# Minibinder variants against a DUF306 domain-containing protein

The target is a DUF306 domain-containing protein: MKTLNTFVMLCIAIFTLSCASTKNTNSTALYDTTWELEYLTGPRIAFDGLFPDKKPYITFDKTNGVVSGNNGCNGYSAPFTIKNNNITFGEPGPSTLMYCGEGEVFFLNTIKKVNKFNVDSKGKLHLMLDDLTMMTFKKQ

The starting binder is: NLKNYEPGYEGLSVKELVEVLKKEIKKAKSYEERLEIFIDIVSVYFNFGSEKQLEEFKKQKEDLLRQ

Computed backbone of the complex, before any changes:
């Protein structure tokens, strides 16, 4: 048995493992799931106090350029545009007029101000203002 | 008055909350803790302040995040 062939096969396996461990942070991961909010920056209001009933969730529709879901109480939708890791959310569409607390307001104010996104190696979505993570979502 | 659910922050004005949080930045022992508090002040300003106040505060980032 030739030891050189064994080393070559071992090196190939190592290279494939390294490729398999590369981080996946591209925009295709954005469209693959519904995102549930788990962190929102805020003025010392506990997250469970902002969203006592259900947590906001969003899904990105690449074809129509529309994000949709729920802001914690009312339905949410808005246009969005992406260029590389830059993202802009437009004005929200009409929602129900039910007032459900301040969490909705902080969600809407924050998402409209973010300008970047990143899907990290743990599969979390970060919506950011420049280099500042303002919102973090987990996959549903 | 601001709506504060966390103990120690109830009934503070916007100015008072920012002053408390700036003191907390100076006491924080790690860059990550200082950054988290810095981001909270950013959120206070763009929810309750003006764009001018936010822009002026963002200029303080490097000074506030260093020991």
């Amino acid at each position: 048995m030739k030891t050189l062939n064994t080393f070559v096969m071992l090196c190939i396996a190592i290279f494939t493992l390294s490729c398999a461990s590369t981080k996946n942070t591209n925009s295709t991961a954005l469209y693959d799931t519904t995102w549930e909010l788990e962190y929102l920056t805020g003025p010392r209001i506990a997250f469970d106090g902002l969203f006592p009933d259900k947590k906001p969730y969003i899904t990105f529709d690449k074809t129509n350029g529309v994000v949709s879901g729920n802001n914690g109480c009312n339905g949410y939708s808005a246009p969005f545009t992406i260029k590389n890791n830059n993202i802009t959310f437009g004005e929200p569409g009409p929602s129900t007029l039910m007032y459900c607390g301040e969490g909705e307001v902080f969600f809407l104010n924050t998402i409209k101000k973010v300008n970047k996104f990143n899907v990290d190696s743990k599969g979390k979505l970060h919506l950011m203002l420049d280099d500042l993570t303002m919102m973090t979502f987990k996959k549903q | 008055n601001l709506k504060n659910y966390e103990p120690g922050y109830e009934g503070l004005s916007v100015k008072e909350l920012v002053e408390v949080l700036k003191k907390e930045i100076k006491k924080a022992k790690s860059y990550e803790e200082r950054l988290e508090i810095f981001i909270d002040i950013v959120s206070v300003y763009f929810n309750f302040g003006s764009e001018k106040q936010l822009e002026e505060f963002k200029k303080q980032k490097e000074d506030l995040l260093r020991q």

Every structure here is computed, and every statement about binding is inferred from those models rather than measured.

## The target's Thr41 to Arg44 loop and Leu132

The first candidate carries the binder mutations Tyr9Trp and Val44Phe, and it ranks worse than the start, which remains the working design. Originally, Tyr9 rests against target Arg44 and Val44 against target Pro43. The larger rings may crowd this loop, but the new complex is modelled too uncertainly to tell.

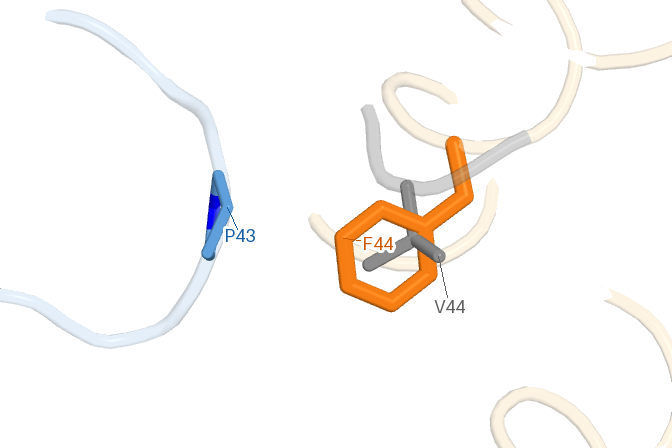
Val44Phe beside target Pro43, with the old side chain in gray, the new one in orange and the target in blue. Throughout, dashed lines are the polar contacts of just the one model drawn; the discussion ignores those that don't recur across predictions.

Ile39Thr with Lys58Leu ranks better and becomes the working design. In the binder's second helix, Thr39 keeps isoleucine's backbone hydrogen bond to target Thr41 and its packing against target Thr41 and Leu132. In the third helix, Lys58 grazes target Asp130, whereas Leu58 has no lasting partner. Binder Leu35 newly meets target Leu132, but the contacts do not clearly explain the gain.

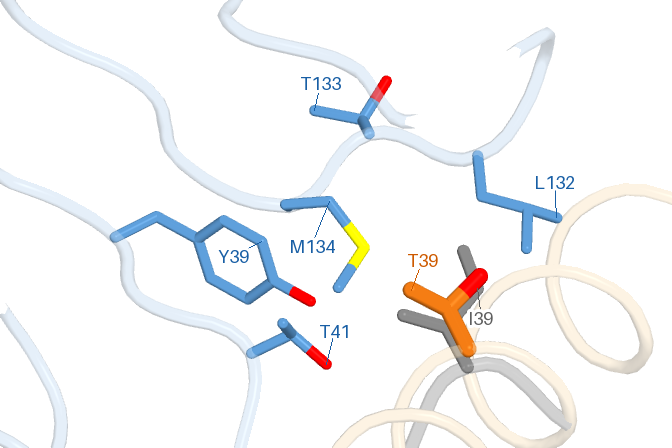
Ile39Thr among target Tyr39, Thr41, Leu132, Thr133 and Met134.

Asp40Glu with Val44Ser leaves predicted affinity about level and is not kept. The longer Glu40 preserves the salt bridge to target Arg44, but binder positions 40 and 39 lose their hydrogen bonds to target Thr41. Ser44 only brushes target Pro43, where valine packs.

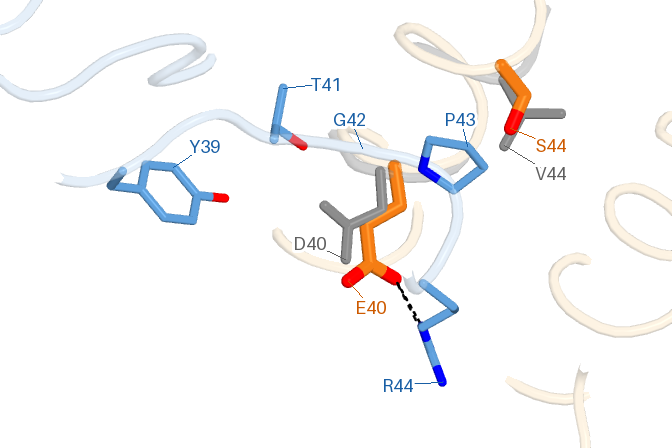
Asp40Glu and Val44Ser along target Thr41, Gly42, Pro43 and Arg44.

A candidate combining Phe38Ile and Thr39Leu scores far below the working design. Both original residues lie against target Leu132, and Thr39 also holds target Thr41. The mutant cannot be placed reliably, so disrupted packing is only an inference, and either mutation could be responsible.

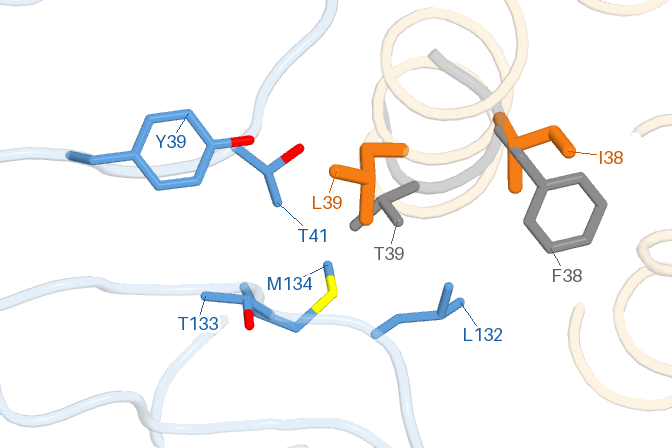
Phe38Ile and Thr39Leu near target Thr41, Leu132 and Met134.

## Around target Asp131, Lys113 and Phe106

Together, Leu35Lys and Glu51Asp are predicted to stabilize the complex, and both are carried forward. Lysine's hydrocarbon stem can pack much as leucine does, and Lys35 still contacts target Leu132 while adding a salt bridge to target Asp131 and a hydrogen bond to that residue's backbone. Asp51 pairs with target Lys113, which Glu51 no longer holds steadily in the preceding design. Binder Leu58 also settles against target Leu129.

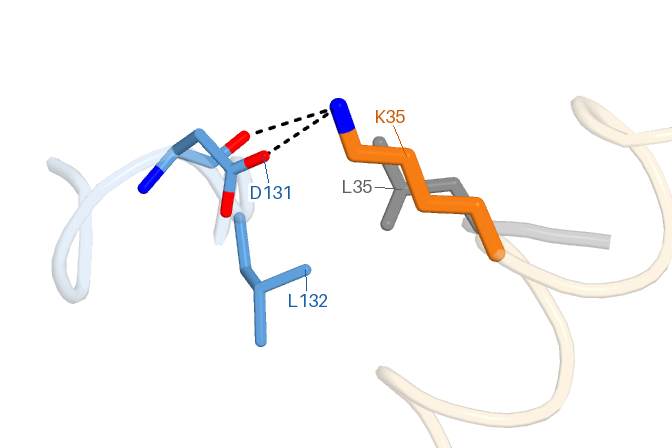
Leu35Lys beside target Asp131 and Leu132.

With Leu17Ser and Phe48Leu, predicted affinity is lower, and the working design stands. Position 17, in the first helix, loses a faint contact with target Pro43. Leu48 fails to replace phenylalanine's packing against target Phe106, and binder Leu58 leaves target Leu129. Reduced hydrophobic contact is a plausible cause.

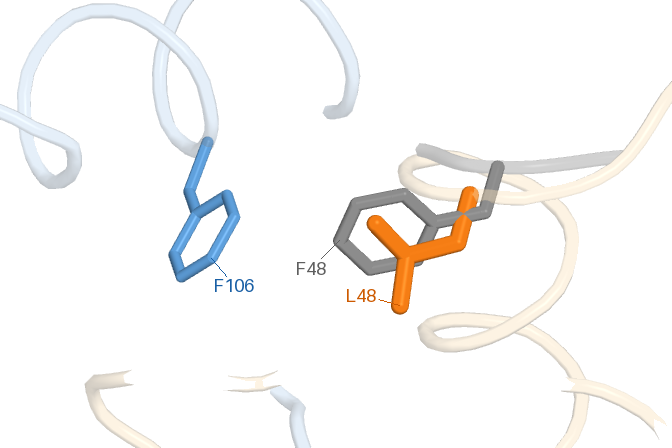
Phe48Leu beside target Phe106.

Lys35Leu plus Asp40Lys ranks about the same and is set aside. Leu35 keeps target Leu132 but gives up target Asp131. In the working design, Asp40 hydrogen-bonds to target Thr41 and the Gly42 backbone, both of which Lys40 merely skims. The level result is hard to explain from these losses, and it cautions against crediting Lys35 for the earlier gain.

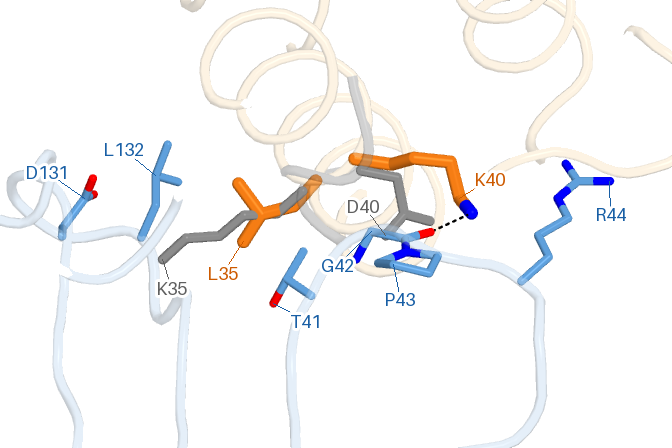
Asp40Lys and Lys35Leu with target Thr41 to Arg44, Asp131 and Leu132.

## The target helix from Phe106 to Lys113

The candidate with Pro7Trp and Phe46Arg ranks lower and is dropped. Trp7, in the binder's opening loop, reaches target Gly42 and Pro43, where proline has no regular contact. Phe46 lies against target Thr110, Lys113, Leu129 and Met134, while Arg46 contacts target Asn109 and Lys113 and bonds to the Asn109 backbone. Its positive charge near that lysine may be costly. Binder Thr39 also leaves target Met134, and binder Ser43 loses its bond to the target Thr41 backbone.

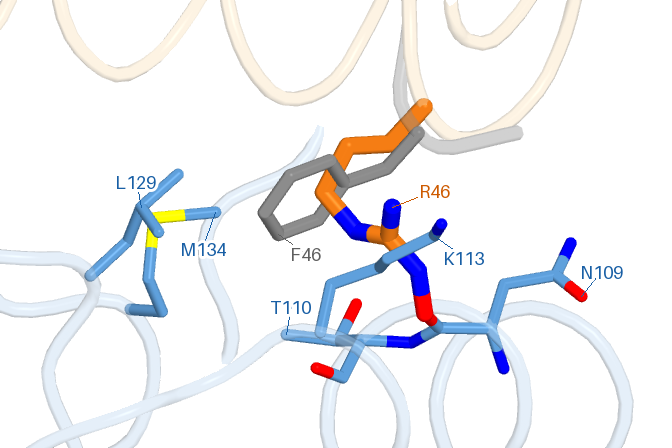
Phe46Arg among target Asn109, Thr110, Lys113, Leu129 and Met134.

Lys3Met with Phe46Trp is predicted to destabilize the complex and is not kept. Trp46 takes much the same partners as arginine, without the charge, while binder Val42 and Leu58 lose target Met134 and Leu129, respectively. Bulk at position 46 may therefore be a problem too. The loss comes despite new contacts from Met3 to target Ile45 and Glu102, and a backbone hydrogen bond from binder Asn4 to target Ala46.

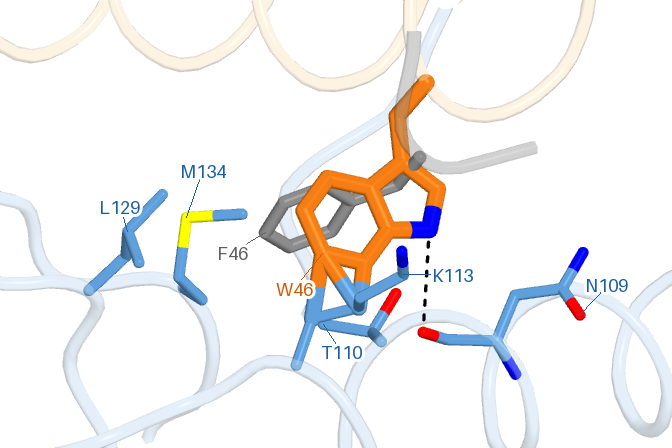
Phe46Trp among target Asn109, Thr110, Lys113, Leu129 and Met134.

Tyr5Ile and Asn47Gln score level with the working design, which stays. Ile5 retains tyrosine's contact with target Arg44 but not Pro43. Like asparagine, Gln47 touches target Phe106 and bonds to target Asn109, and its longer reach adds hydrogen bonds to target Thr110 and the Phe106 backbone. Such bonds may only repay the cost of displacing water.

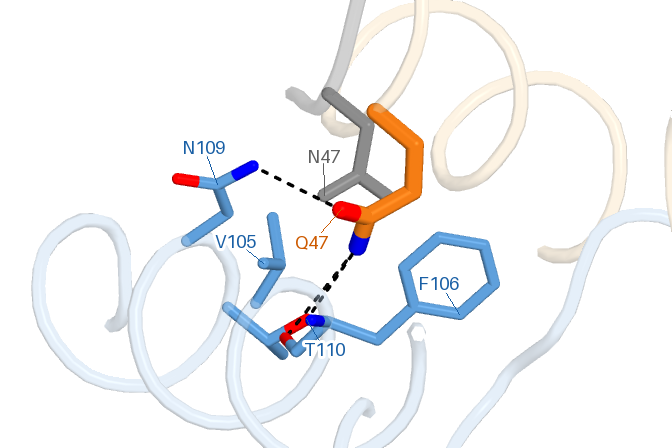
Asn47Gln beside target Val105, Phe106, Asn109 and Thr110.

## The target's Pro43 loop and Met134 strand

Predicted affinity is essentially unchanged by Lys35Phe with Ser43His, and neither is kept. Phe35 holds target Leu132 but loses Asp131. His43 keeps serine's bond to the target Thr41 backbone and spreads onto target Gly42, Pro43 and Phe106, while binder Tyr5, Leu21 and Thr39 also gain contacts. Gains and losses may cancel, or both may be minor.

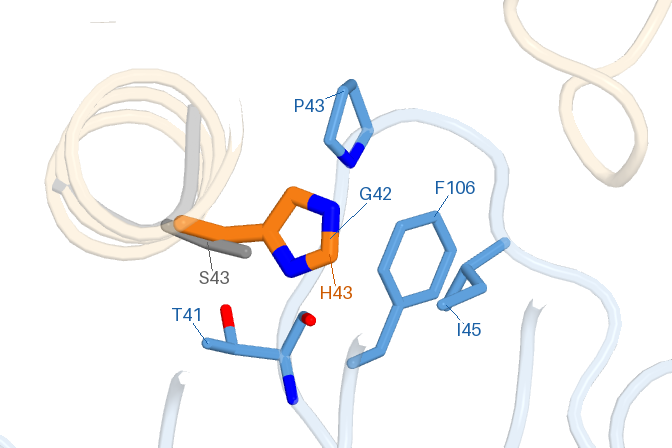
Ser43His among target Thr41, Gly42, Pro43, Ile45 and Phe106.

Val42Arg with Lys61Arg ranks far worse than the working design. Beforehand, Val42 sits against target Met134 and Lys61 forms a salt bridge with target Asp131. Afterwards, no trustworthy arrangement emerges. Position 61 keeps its charge, so a long, charged residue at hydrophobic position 42 is the likelier cause, though it is not tested alone.

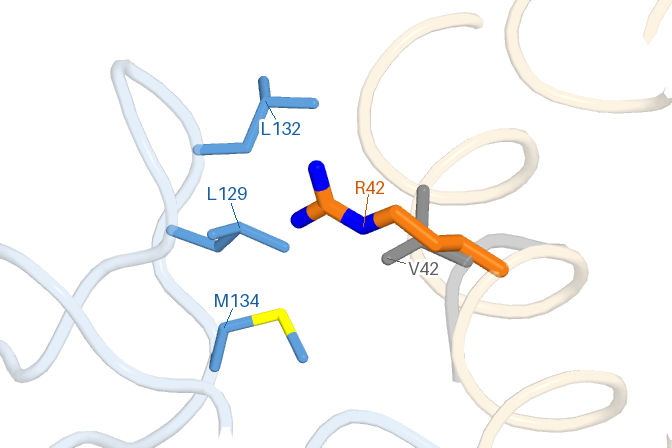
Val42Arg near target Leu129, Leu132 and Met134.

Asn4Gln and Tyr5Trp rank on a par with the working design and are set aside. Position 4 goes from glancing contacts to a backbone hydrogen bond with target Ala46, and Trp5 keeps target Pro43 while trading Arg44 for Ile45. Binder Lys3 gains target Glu102, but binder Leu58 loses target Leu129.

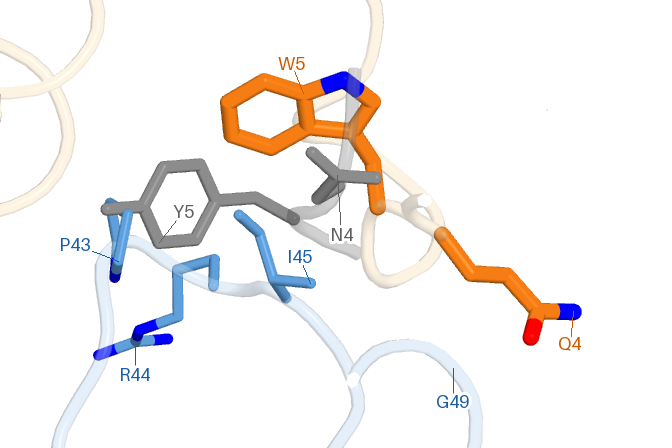
Asn4Gln and Tyr5Trp near target Pro43, Arg44, Ile45 and Gly49, with the old binder overlaid on the new pose.

## Target Lys113 and Leu129, and the binder's opening loop

Asp40Asn with Phe46Ile scores far above the working design and replaces it. Neutral Asn40 keeps aspartate's hydrogen bonds to target Thr41 and Gly42. Ile46 packs against target Asn109 and Lys113, giving up the ring's contacts with target Thr110, Leu129 and Met134. Binder Leu21 now reaches target Pro43 and binder Leu54 reaches target Lys113, although binder Thr39 leaves target Met134. The smaller side chain may let the helices seat better.

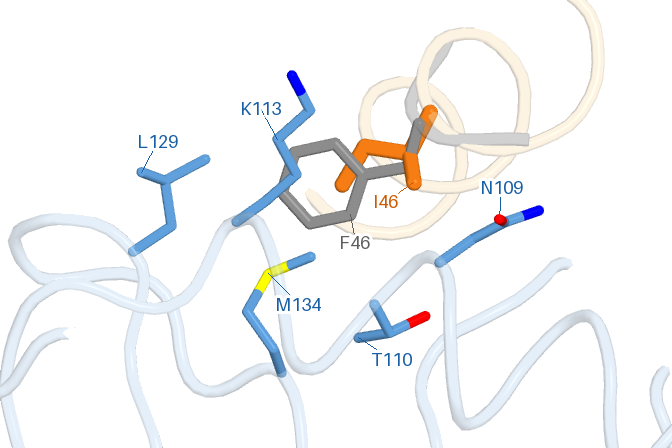
Phe46Ile among target Asn109, Thr110, Lys113, Leu129 and Met134.

Asn4Val with Leu58Tyr makes no clear difference to the ranking and is not adopted. Val4 firms up a faint contact with target Ile45. Tyr58 keeps target Leu129, adds Leu132 and hydrogen-bonds to target Asp130. Perhaps offsetting this, binder Lys35 and Val42 lose packing against target Asp131 and Met134, respectively.

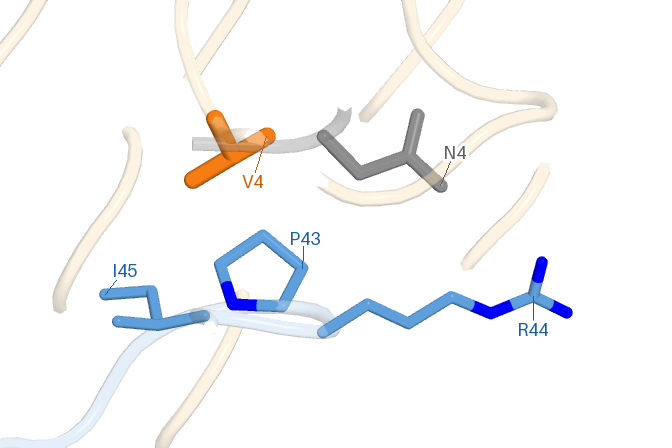
Asn4Val near target Pro43, Arg44 and Ile45.

For Phe38Tyr with Leu54Lys, predicted affinity is lower than the working design's. Tyr38 still covers target Leu132, but Lys54 replaces packing against target Lys113 with a nearby like charge, which suggests repulsion. Binder Leu21, Val42 and Leu58 also lose their packing, although binder Tyr5 gains target Ile45.

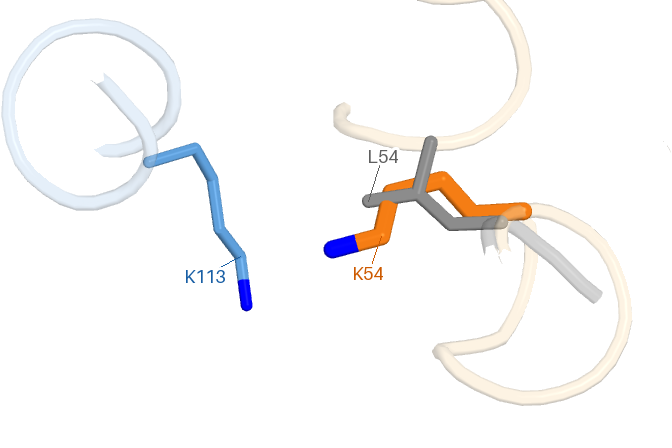
Leu54Lys beside target Lys113.

Asn4Asp with Ile46Phe ranks far lower and is discarded. Asp4, like asparagine, only skims the target. Phe46 recovers its former partners, and binder Leu54 loses target Lys113. Because Asn40 is still present, this points to Ile46 as the likelier source of the earlier gain, though an effect of Asp4 cannot be excluded.

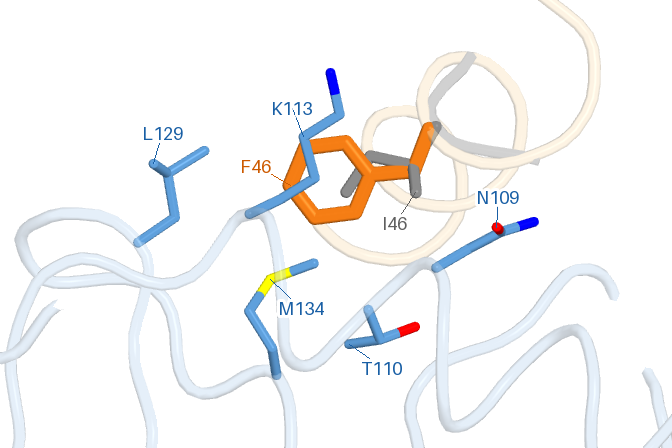
Ile46Phe among target Asn109, Thr110, Lys113, Leu129 and Met134.

Leu2Ile and Glu6Lys score about even with the working design, which is retained. Neither loop position holds the target consistently before or after, which probably explains why even a charge reversal is tolerated.

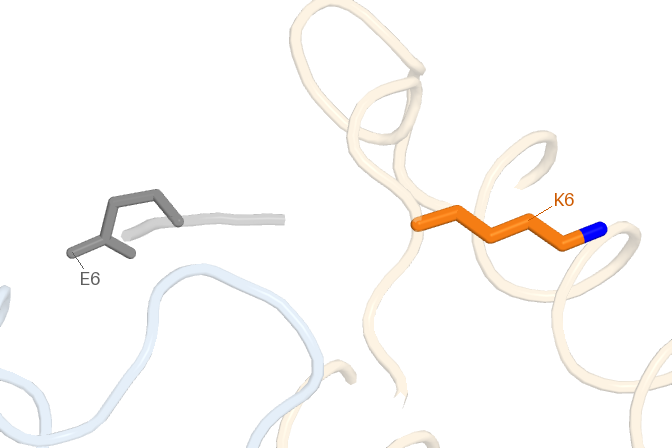
Glu6Lys with the old binder overlaid on the new pose and no target residue near enough to draw.

## The interface as a whole

The best design in the series ranks far above the start and has a confidently predicted interface. It carries Leu35Lys, Ile39Thr, Asp40Asn, Phe46Ile, Glu51Asp and Lys58Leu: NLKNYEPGYEGLSVKELVEVLKKEIKKAKSYEERKEIFTNIVSVYINFGSDKQLEEFLKQKEDLLRQ

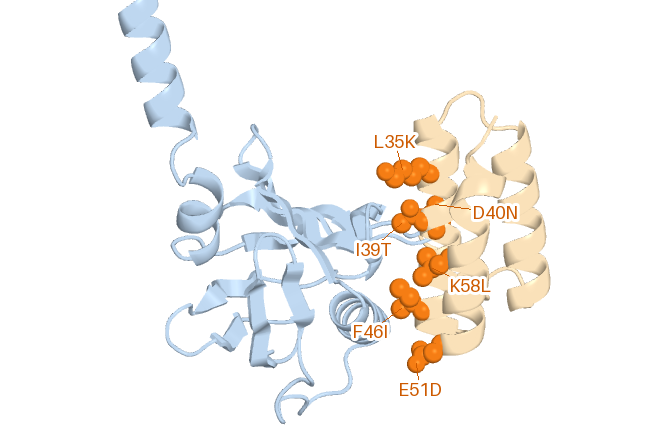
The whole final complex, with the target in pale blue, the binder in pale orange and side chains that differ from the start as orange spheres.

The predictions favor an interface built on the binder's second helix, although paired mutations make each individual preference an inference. Binder Phe38, Val42 and Phe48 supply hydrophobic packing against target Leu132, Met134 and Phe106, respectively. Small polar residues at binder positions 39, 40 and 43 follow the target's Thr41 loop, and an amide at 47 bonds to target Asn109. The best-supported preference is a compact, branched hydrophobic residue at binder position 46, where candidates with phenylalanine, tryptophan or arginine all rank below the isoleucine design.

On the third helix, the favored design meets target Lys113 with both an acid, Asp51, and a nonpolar residue, Leu54, while Leu58 covers target Leu129. Binder Glu24 pairs with target Arg44, and binder Lys35 and Lys61 with target Asp131, though position 35 also accepts hydrophobic residues.

The predictions argue against positive charge at binder positions 42, 46 and 54, and for caution in removing the rings at 38 and 48 or adding one at 44. Extra contacts from the binder's opening loop bring no evident gain in predicted affinity.